Student: What is the starting design, and how does it sit on its target?

Tutor: It is an 86-residue minibinder against a fimbrial protein from Serratia quinivorans. Structures and outcomes alike are computed, not measured: each change in binding reflects how a model judges that variant's interface.

Student: Here are the sequences.

Target: MSSKKIAAGVIQLDGVWGAEYPINMPSFNITTVACSISSANISVPMGDVLVTKFTGVGAMPVTKNFNVGLNCDANAKVNVSLSGTANSDIANTDILALSNAGTAGVADGLGVQVLYNGAPLKRDANLLLKTAAGGVETFPFAARYYQTKSVVKPGKANATATLNLTYQ

Starting binder: QNSSSNGNSSSITLSFSNPSGEGSEFASLLDLIFQAKGLSKKEKKKKVKELDAAYSDESKEEFAKIAAKDPDFRKVYEKYLEVLRQ

Modelled complex:
Amino acid sequence: MSSKKIAAGVIQLDGVWGAEYPINMPSFNITTVACSISSANISVPMGDVLVTKFTGVGAMPVTKNFNVGLNCDANAKVNVSLSGTANSDIANTDILALSNAGTAGVADGLGVQVLYNGAPLKRDANLLLKTAAGGVETFPFAARYYQTKSVVKPGKANATATLNLTYQ
Amino acid sequence: QNSSSNGNSSSITLSFSNPSGEGSEFASLLDLIFQAKGLSKKEKKKKVKELDAAYSDESKEEFAKIAAKDPDFRKVYEKYLEVLRQ
Repeated sequence: MSSKKIAAGVIQLDGVWGAEYPINMPSFNITTVACSISSANISVPMGDVLVTKFTGVGAMPVTKNFNVGLNCDANAKVNVSLSGTANSDIANTDILALSNAGTAGVADGLGVQVLYNGAPLKRDANLLLKTAAGGVETFPFAARYYQTKSVVKPGKANATATLNLTYQ
Repeated sequence: QNSSSNGNSSSITLSFSNPSGEGSEFASLLDLIFQAKGLSKKEKKKKVKELDAAYSDESKEEFAKIAAKDPDFRKVYEKYLEVLRQ
């Protein structure tokens, strides 16, 4: 990207900056496509965690689906990156830590994994979800508890994360 | 339209919640007691009563509400109530 449009109180998508003069600008039109999100905050109730359902490291006994609603320009390429604190019990850094991990009343030996369309998301990695057809679309995510230690201690099992959506 | 003010990027905060940490603790400890091998019926009853005494009446009212809507919790909760009636 060697050139871009400059907006100084005047906006154009593909205009020549400033003049009809014989100044040739080797610019490419930068056309932005966008989506609007339906909600900036999504709460996913995970339900109560029975430690007896965790049968060993890597067990995933609880999965909850949730949808992200977008209203997109046609042909918007919808990308996501997951941000959050990694669970520290295992080498897989894509498992999220519980909120306030290590404190009294908080569960231990589990974290949260986020999925798109059935596939686990990597933390801090860009993933193209789809090219939008235009209009309102629903994007299928899920969250599941993931066992990170051989012994799971019961307690509060809350977590937070951010989905960073970008559009091309 | 379901729109955001973010233009060509957006941030969505996800909150994954367990609505009662005490509920998960209570049900898990009950289930461990009931599944324990090597404990007599009398010993299990004693442990269930000790567990019952560890929670406030307010917490136990919440456990009843959870049991009404969660079948796995309810299964363990009904065994707990049966023990208390003995």

Tutor: The binder lays a strand between two target strands, hydrogen bonding to both backbones. Its Ile12, Leu14 and Phe16 point into a hydrophobic groove. Its first helix rests against the target's Val51, Thr52 and Pro154, while its Asp72 forms a salt bridge with target Lys53.

Student: The first trial changes the binder's threonine 13 to proline, asparagine 18 to glycine and leucine 29 to tyrosine. What happens?

Tutor: Computed binding stays about level. Binder Gly18 gains a backbone hydrogen bond with target Ala157, and Tyr29 reaches target Pro154. But proline has no amide hydrogen, and position 13 loses its bond to target Ala40. Gains and losses may cancel. The start remains the working design.

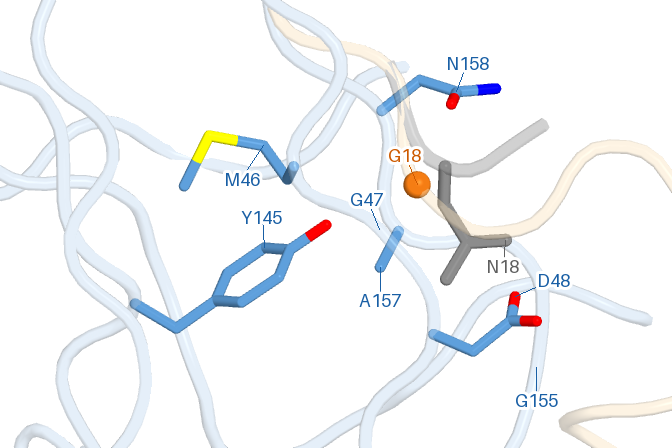
Asparagine 18 to glycine near target Gly47, Ala157 and Asn158, with the old side chain gray, the new orange and target residues blue. Each close-up shows one of several predicted models, with close polar atoms joined by dashes; some don't hold up in repeat predictions, and the text doesn't count them.

Student: What about serine 17 to isoleucine, leucine 29 to tyrosine and glutamate 62 to arginine?

Tutor: The design ranks about the same, so none is kept. Binder Ile17 makes the same backbone bonds to target Val44 and Met46 as serine, Tyr29 again meets target Pro154, and Arg62 has no lasting target contact.

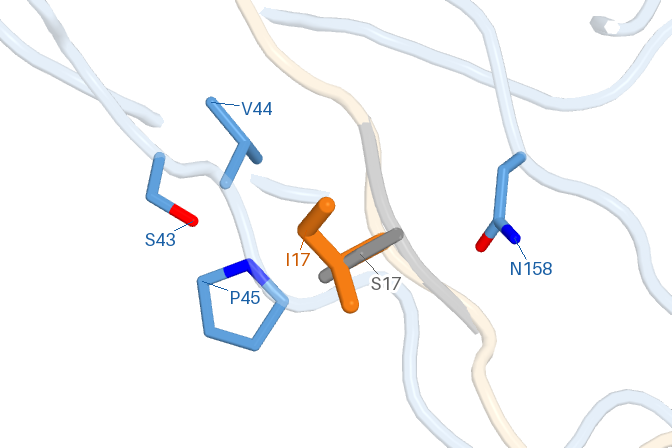
Serine 17 to isoleucine beside target Ser43, Val44 and Pro45.

Student: And glutamine 35 to histidine with isoleucine 66 to threonine?

Tutor: Computed binding goes up sharply, making this the working design. The two helical positions only graze target Thr52 and Asp48 respectively, before and after. Elsewhere, binder Phe73 now settles against target Val49 and Leu50, Val76 joins it on Leu50, and binder Asp70 no longer crowds the like-charged target Asp48. The helices may seat better, though neither mutation can be credited alone.

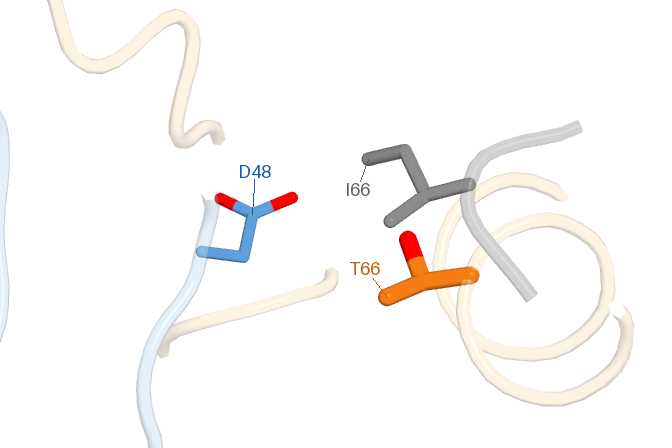
Isoleucine 66 to threonine near target Asp48.

Student: How do serine 3 to alanine, serine 17 to isoleucine and tyrosine 77 to arginine fare?

Tutor: They rank higher and are carried forward. Binder positions 3 and 77 make no stable target contact, and 17 keeps its backbone bonds. Binder Asn18 gains a hydrogen bond to target Tyr145, but the contacts don't reveal which mutation helps.

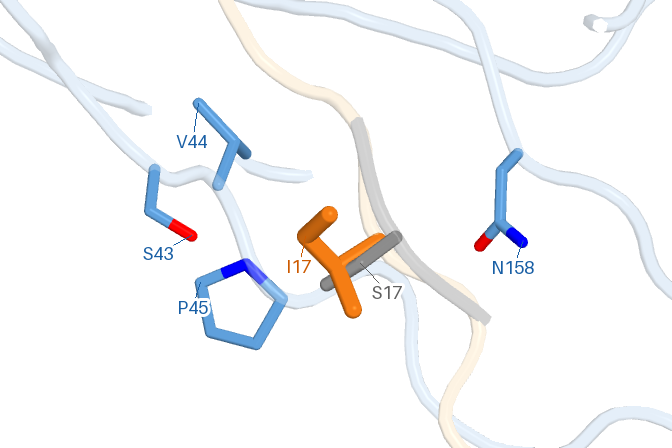
Serine 17 to isoleucine, with target Val44, Pro45 and Asn158.

Student: Next come serine 4 to glutamate, serine 24 to phenylalanine and phenylalanine 73 to tyrosine.

Tutor: These are predicted to diminish binding greatly and are dropped. Binder Phe24, in the first helix, trades serine's hydrogen bond to target Asp48 for contact with target Val49, Pro154 and Gly155. Binder Tyr73 loses target Val49, and Val76 leaves target Leu50. Extra bulk may unseat the helices; position 4 stays out of contact.

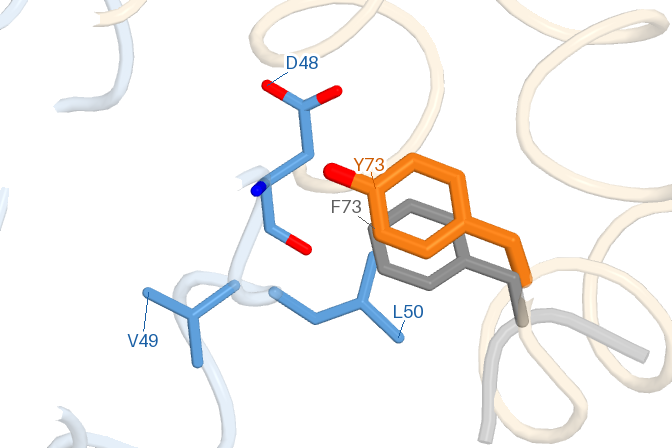
Phenylalanine 73 to tyrosine by target Asp48, Val49 and Leu50.

Student: What of glutamine 1 to arginine, serine 4 to asparagine and valine 76 to lysine?

Tutor: That ranks far lower and is discarded. The first two lie in the binder's tail, without steady target contact. Binder Lys76 still touches target Leu50, but a charge plausibly suits that greasy surface poorly. Binder Ile12 and Leu32 also lose hold of target Val68 and Thr52, respectively.

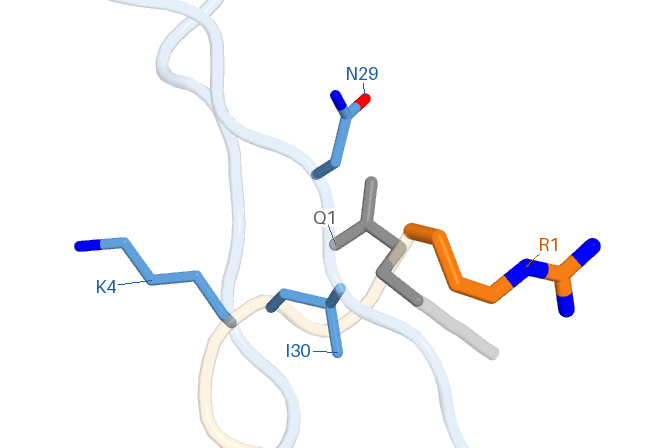
Glutamine 1 to arginine, with target Lys4, Asn29 and Ile30.

Student: Then serine 11 to leucine, glutamate 25 to asparagine and serine 28 to valine?

Tutor: Computed binding goes down steeply, so the working design stands. Binder Leu11 adds contact with target Thr162 and Asn164, but Asn25 lets go of target Pro154. Binder Val28 reaches target Leu50 yet lacks the hydroxyl that bonded to target Val51's backbone. That bond may help position the first helix.

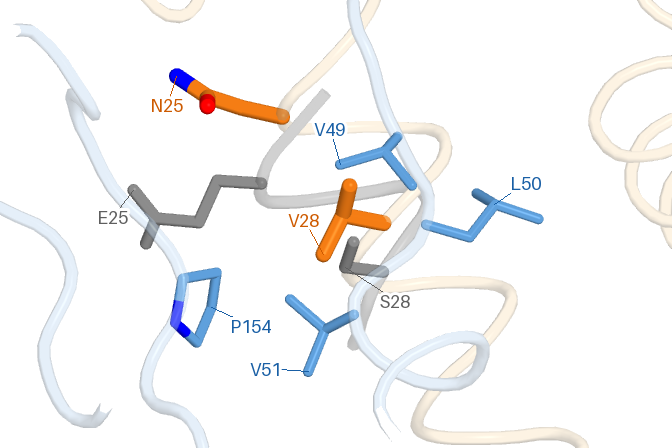
Serine 28 to valine and glutamate 25 to asparagine near target Leu50, Val51 and Pro154.

Student: Take glycine 7 to leucine, isoleucine 12 to glutamate and aspartate 70 to leucine.

Tutor: The ranking barely moves, and they are left behind. Binder Leu7 remains peripheral, while Leu70 now leans on target Asp48. Binder Glu12 loses target Leu165 but keeps its backbone bond and its contacts with target Ile37, Ile42 and Val68. A charge in this groove should be costly, and the contacts don't settle why it is tolerated.

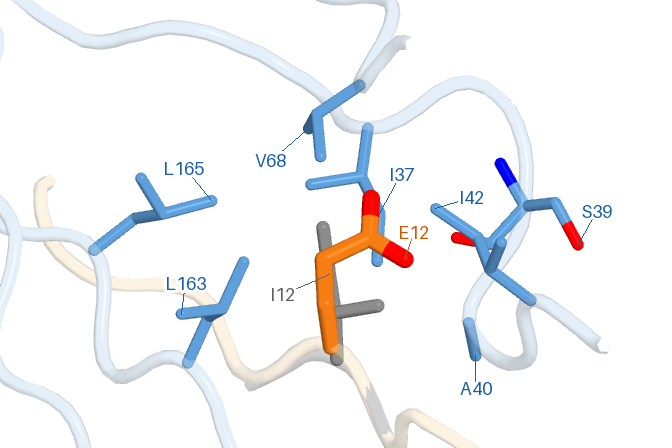
Isoleucine 12 to glutamate among target Ile37, Ile42, Val68 and Leu165.

Student: What do serine 4 to threonine and serine 5 to glutamine do?

Tutor: Computed binding is essentially unchanged, and neither is kept. Neither tail position holds on to the target, before or after.

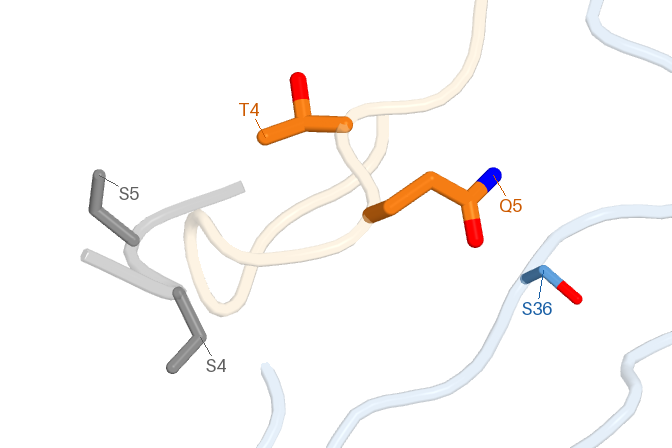
Serine 5 to glutamine and serine 4 to threonine near target Ser36, with the old binder laid onto the new pose.

Student: And serine 15 to threonine with glutamate 25 to alanine?

Tutor: They rank level with the working design, which stays. Binder Thr15 preserves the backbone bonds to target Ile42 and Val44. Binder Ala25 still touches target Pro154, suggesting that this contact needs no charge.

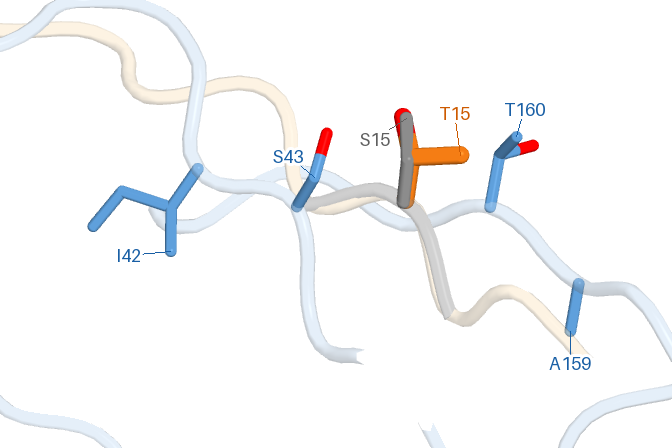
Serine 15 to threonine beside target Ile42, Ser43 and Thr160.

Student: How about serine 24 to arginine and phenylalanine 73 to tryptophan?

Tutor: The pair ranks much worse and is dropped, although binder Arg24 forms a salt bridge with target Asp48. Binder Trp73 loses target Val49, Glu25 loses target Pro154, and Ser28 loses its bond to target Val51. Again, enlarging both positions seems to displace the helices.

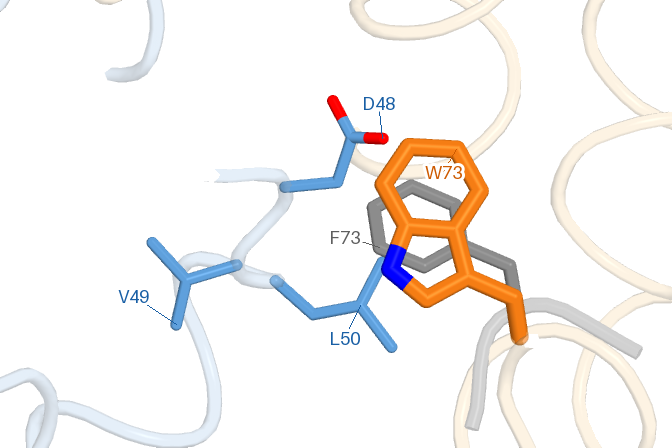
Phenylalanine 73 to tryptophan by target Asp48, Val49 and Leu50.

Student: Now serine 5 to glutamine, asparagine 18 to glycine and leucine 29 to tyrosine?

Tutor: These are predicted to boost binding and enter the working design. Binder Gly18, just past the strand, gives up hydrogen bonds to target Gly47 and Tyr145 but pairs with target Ala157's backbone. Binder Pro19 and Ser24 close against target Asp48, perhaps helped by glycine's flexibility. Binder Tyr29 touches target Pro154, as leucine does in the previous working design, and Gln5 has no steady contact. The first trial shares two of these mutations without a gain, so its proline or its different background may matter.

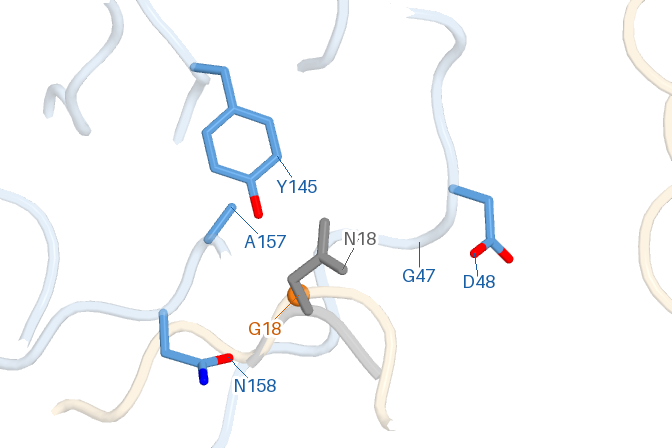
Asparagine 18 to glycine, with target Asp48, Tyr145, Ala157 and Asn158.

Student: What follows from serine 11 to threonine, serine 15 to threonine and glycine 18 to proline?

Tutor: Computed binding goes down, so they are set aside. Both threonines keep the serines' contacts. Binder Pro18 rests on target Ala157 and Asn158 but loses the hydrogen bonds to both, making it the likeliest cause.

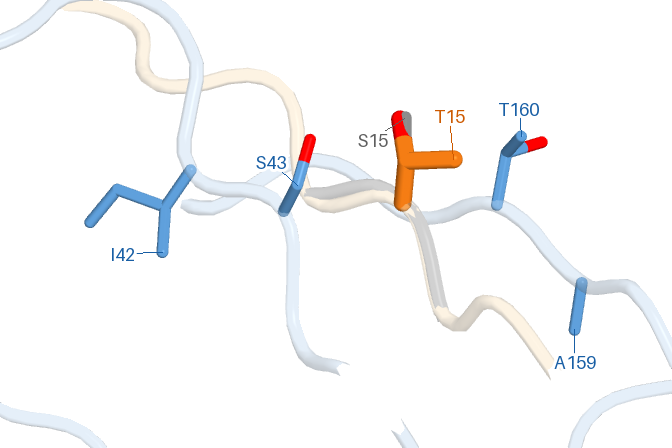
Serine 15 to threonine, with target Ile42, Ser43 and Ala159.

Student: And serine 10 to methionine with leucine 32 to methionine?

Tutor: The ranking holds steady, and neither is adopted. Binder Met10 extends to target Cys35 and Ser36 but gives up a hydrogen bond to target Tyr167. Binder Met32 exchanges target Val51 and Thr52 for Pro154. These look like even trades.

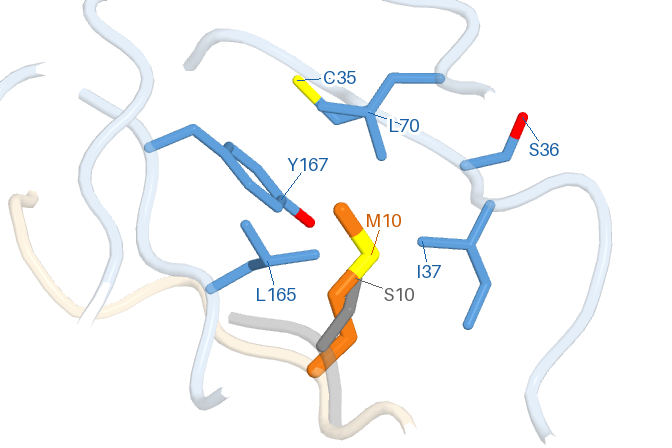
Serine 10 to methionine near target Cys35, Ile37 and Tyr167.

Student: What about serine 11 to threonine, serine 15 to glutamate and aspartate 72 to serine?

Tutor: Predicted binding hardly shifts, leaving the working design as it is. The two strand positions keep their contacts. Binder Ser72 replaces the salt bridge to target Lys53 with a hydrogen bond, so that charge appears dispensable.

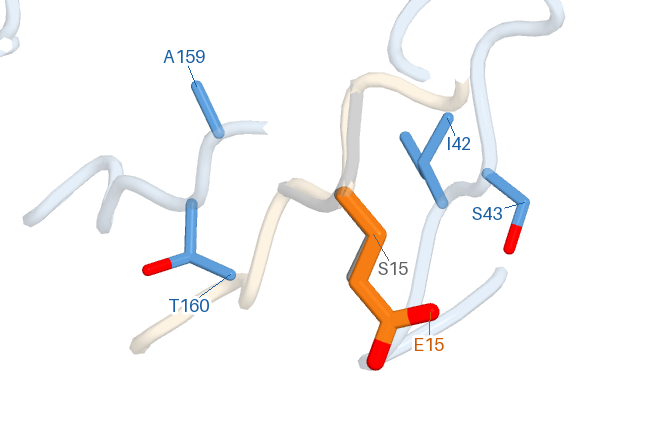
Serine 15 to glutamate beside target Ile42, Ser43 and Thr160.

Student: Consider isoleucine 17 to phenylalanine, glycine 18 to serine and phenylalanine 73 to tyrosine.

Tutor: They rank lower and are not kept, despite new contacts. Binder Phe17 lies across target Ser43, Val44 and Pro45, and Tyr73 hydrogen bonds to the backbone of target Val49 and Leu50. However, binder Ser18 loses glycine's backbone pairing with target Ala157, bonding through its side chain instead, and Ser24 fits less closely against target Asp48. The cause isn't isolated.

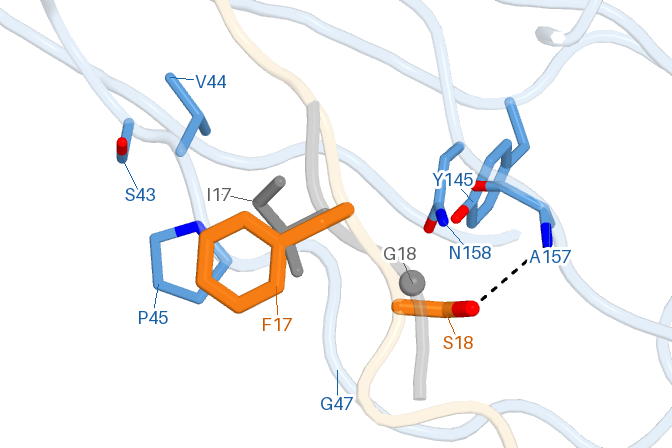
Isoleucine 17 to phenylalanine and glycine 18 to serine near target Val44, Pro45 and Ala157.

Student: And serine 11 to histidine with phenylalanine 73 to asparagine?

Tutor: This pair is predicted to diminish binding and is dropped. Binder His11 gains a hydrogen bond to target Asn164. Binder Asn73 bonds to target Asp48's backbone but loses target Val49, while binder Pro19 and Ser24 both release Asp48. A small polar group probably cannot replace the ring's packing.

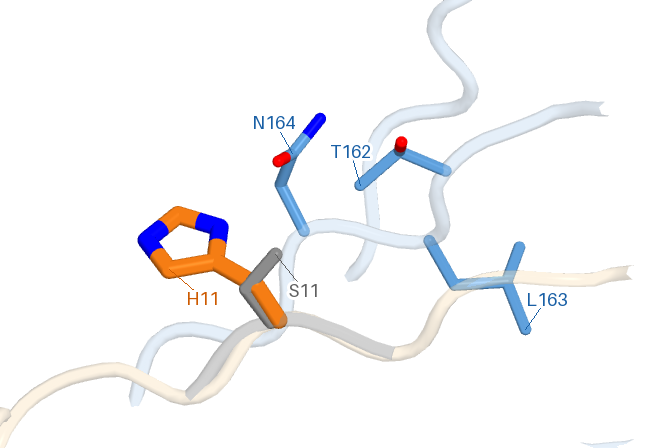
Serine 11 to histidine beside target Thr162, Leu163 and Asn164.

Student: How do isoleucine 12 to methionine, phenylalanine 16 to asparagine and leucine 32 to glutamate do?

Tutor: Computed binding goes down a long way, and they are discarded. Binder Met12 stays in the groove, and Glu32 loses target Thr52. Binder Asn16 abandons the pocket lined by target Val44, Met46, Phe66, Val112, Val114 and Ala143, and neighbouring Ile17 loses its backbone bonds. Emptying that pocket probably disrupts the strand pairing.

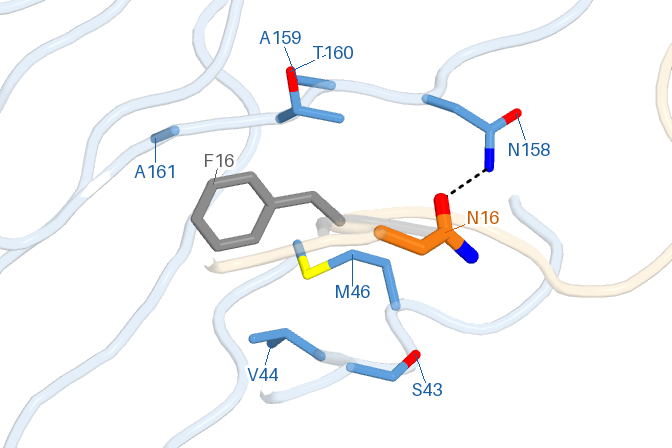
Phenylalanine 16 to asparagine near target Val44, Met46 and Ala159.

Student: Which design is best overall?

Tutor: The one from the twelfth trial, which ranks far better than the start and has a confidently predicted interface. It carries Ala3, Gln5, Ile17, Gly18, Tyr29, His35, Thr66 and Arg77, with Thr66 now hydrogen bonding to target Asp48.

Final binder: QNASQNGNSSSITLSFIGPSGEGSEFASYLDLIFHAKGLSKKEKKKKVKELDAAYSDESKEEFAKTAAKDPDFRKVREKYLEVLRQ

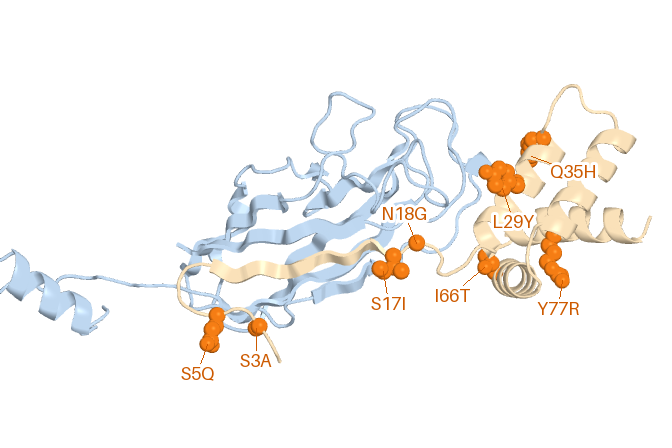
The final complex, with the target pale blue, the binder pale orange and side chains that differ from the start as orange spheres.

Student: So what does this target want from a binder?

Tutor: The predictions favor a strand paired on both edges, with binder Leu14 and the aromatic Phe16 filling the hydrophobic groove, followed by a flexible Gly18. Binder positions 10, 12 and 15 appear more forgiving. In the helices, they favor small hydroxyl groups at 24, 28 and 66 for the target's stretch from Asp48 to Val51, and nonpolar Phe73 and Val76 against target Val49 and Leu50.

They disfavor proline at binder position 18, a small polar residue at 16, bulk at 24, charge at 76 and each replacement tried for Phe73. Since these mutations come in groups, each preference is an inference.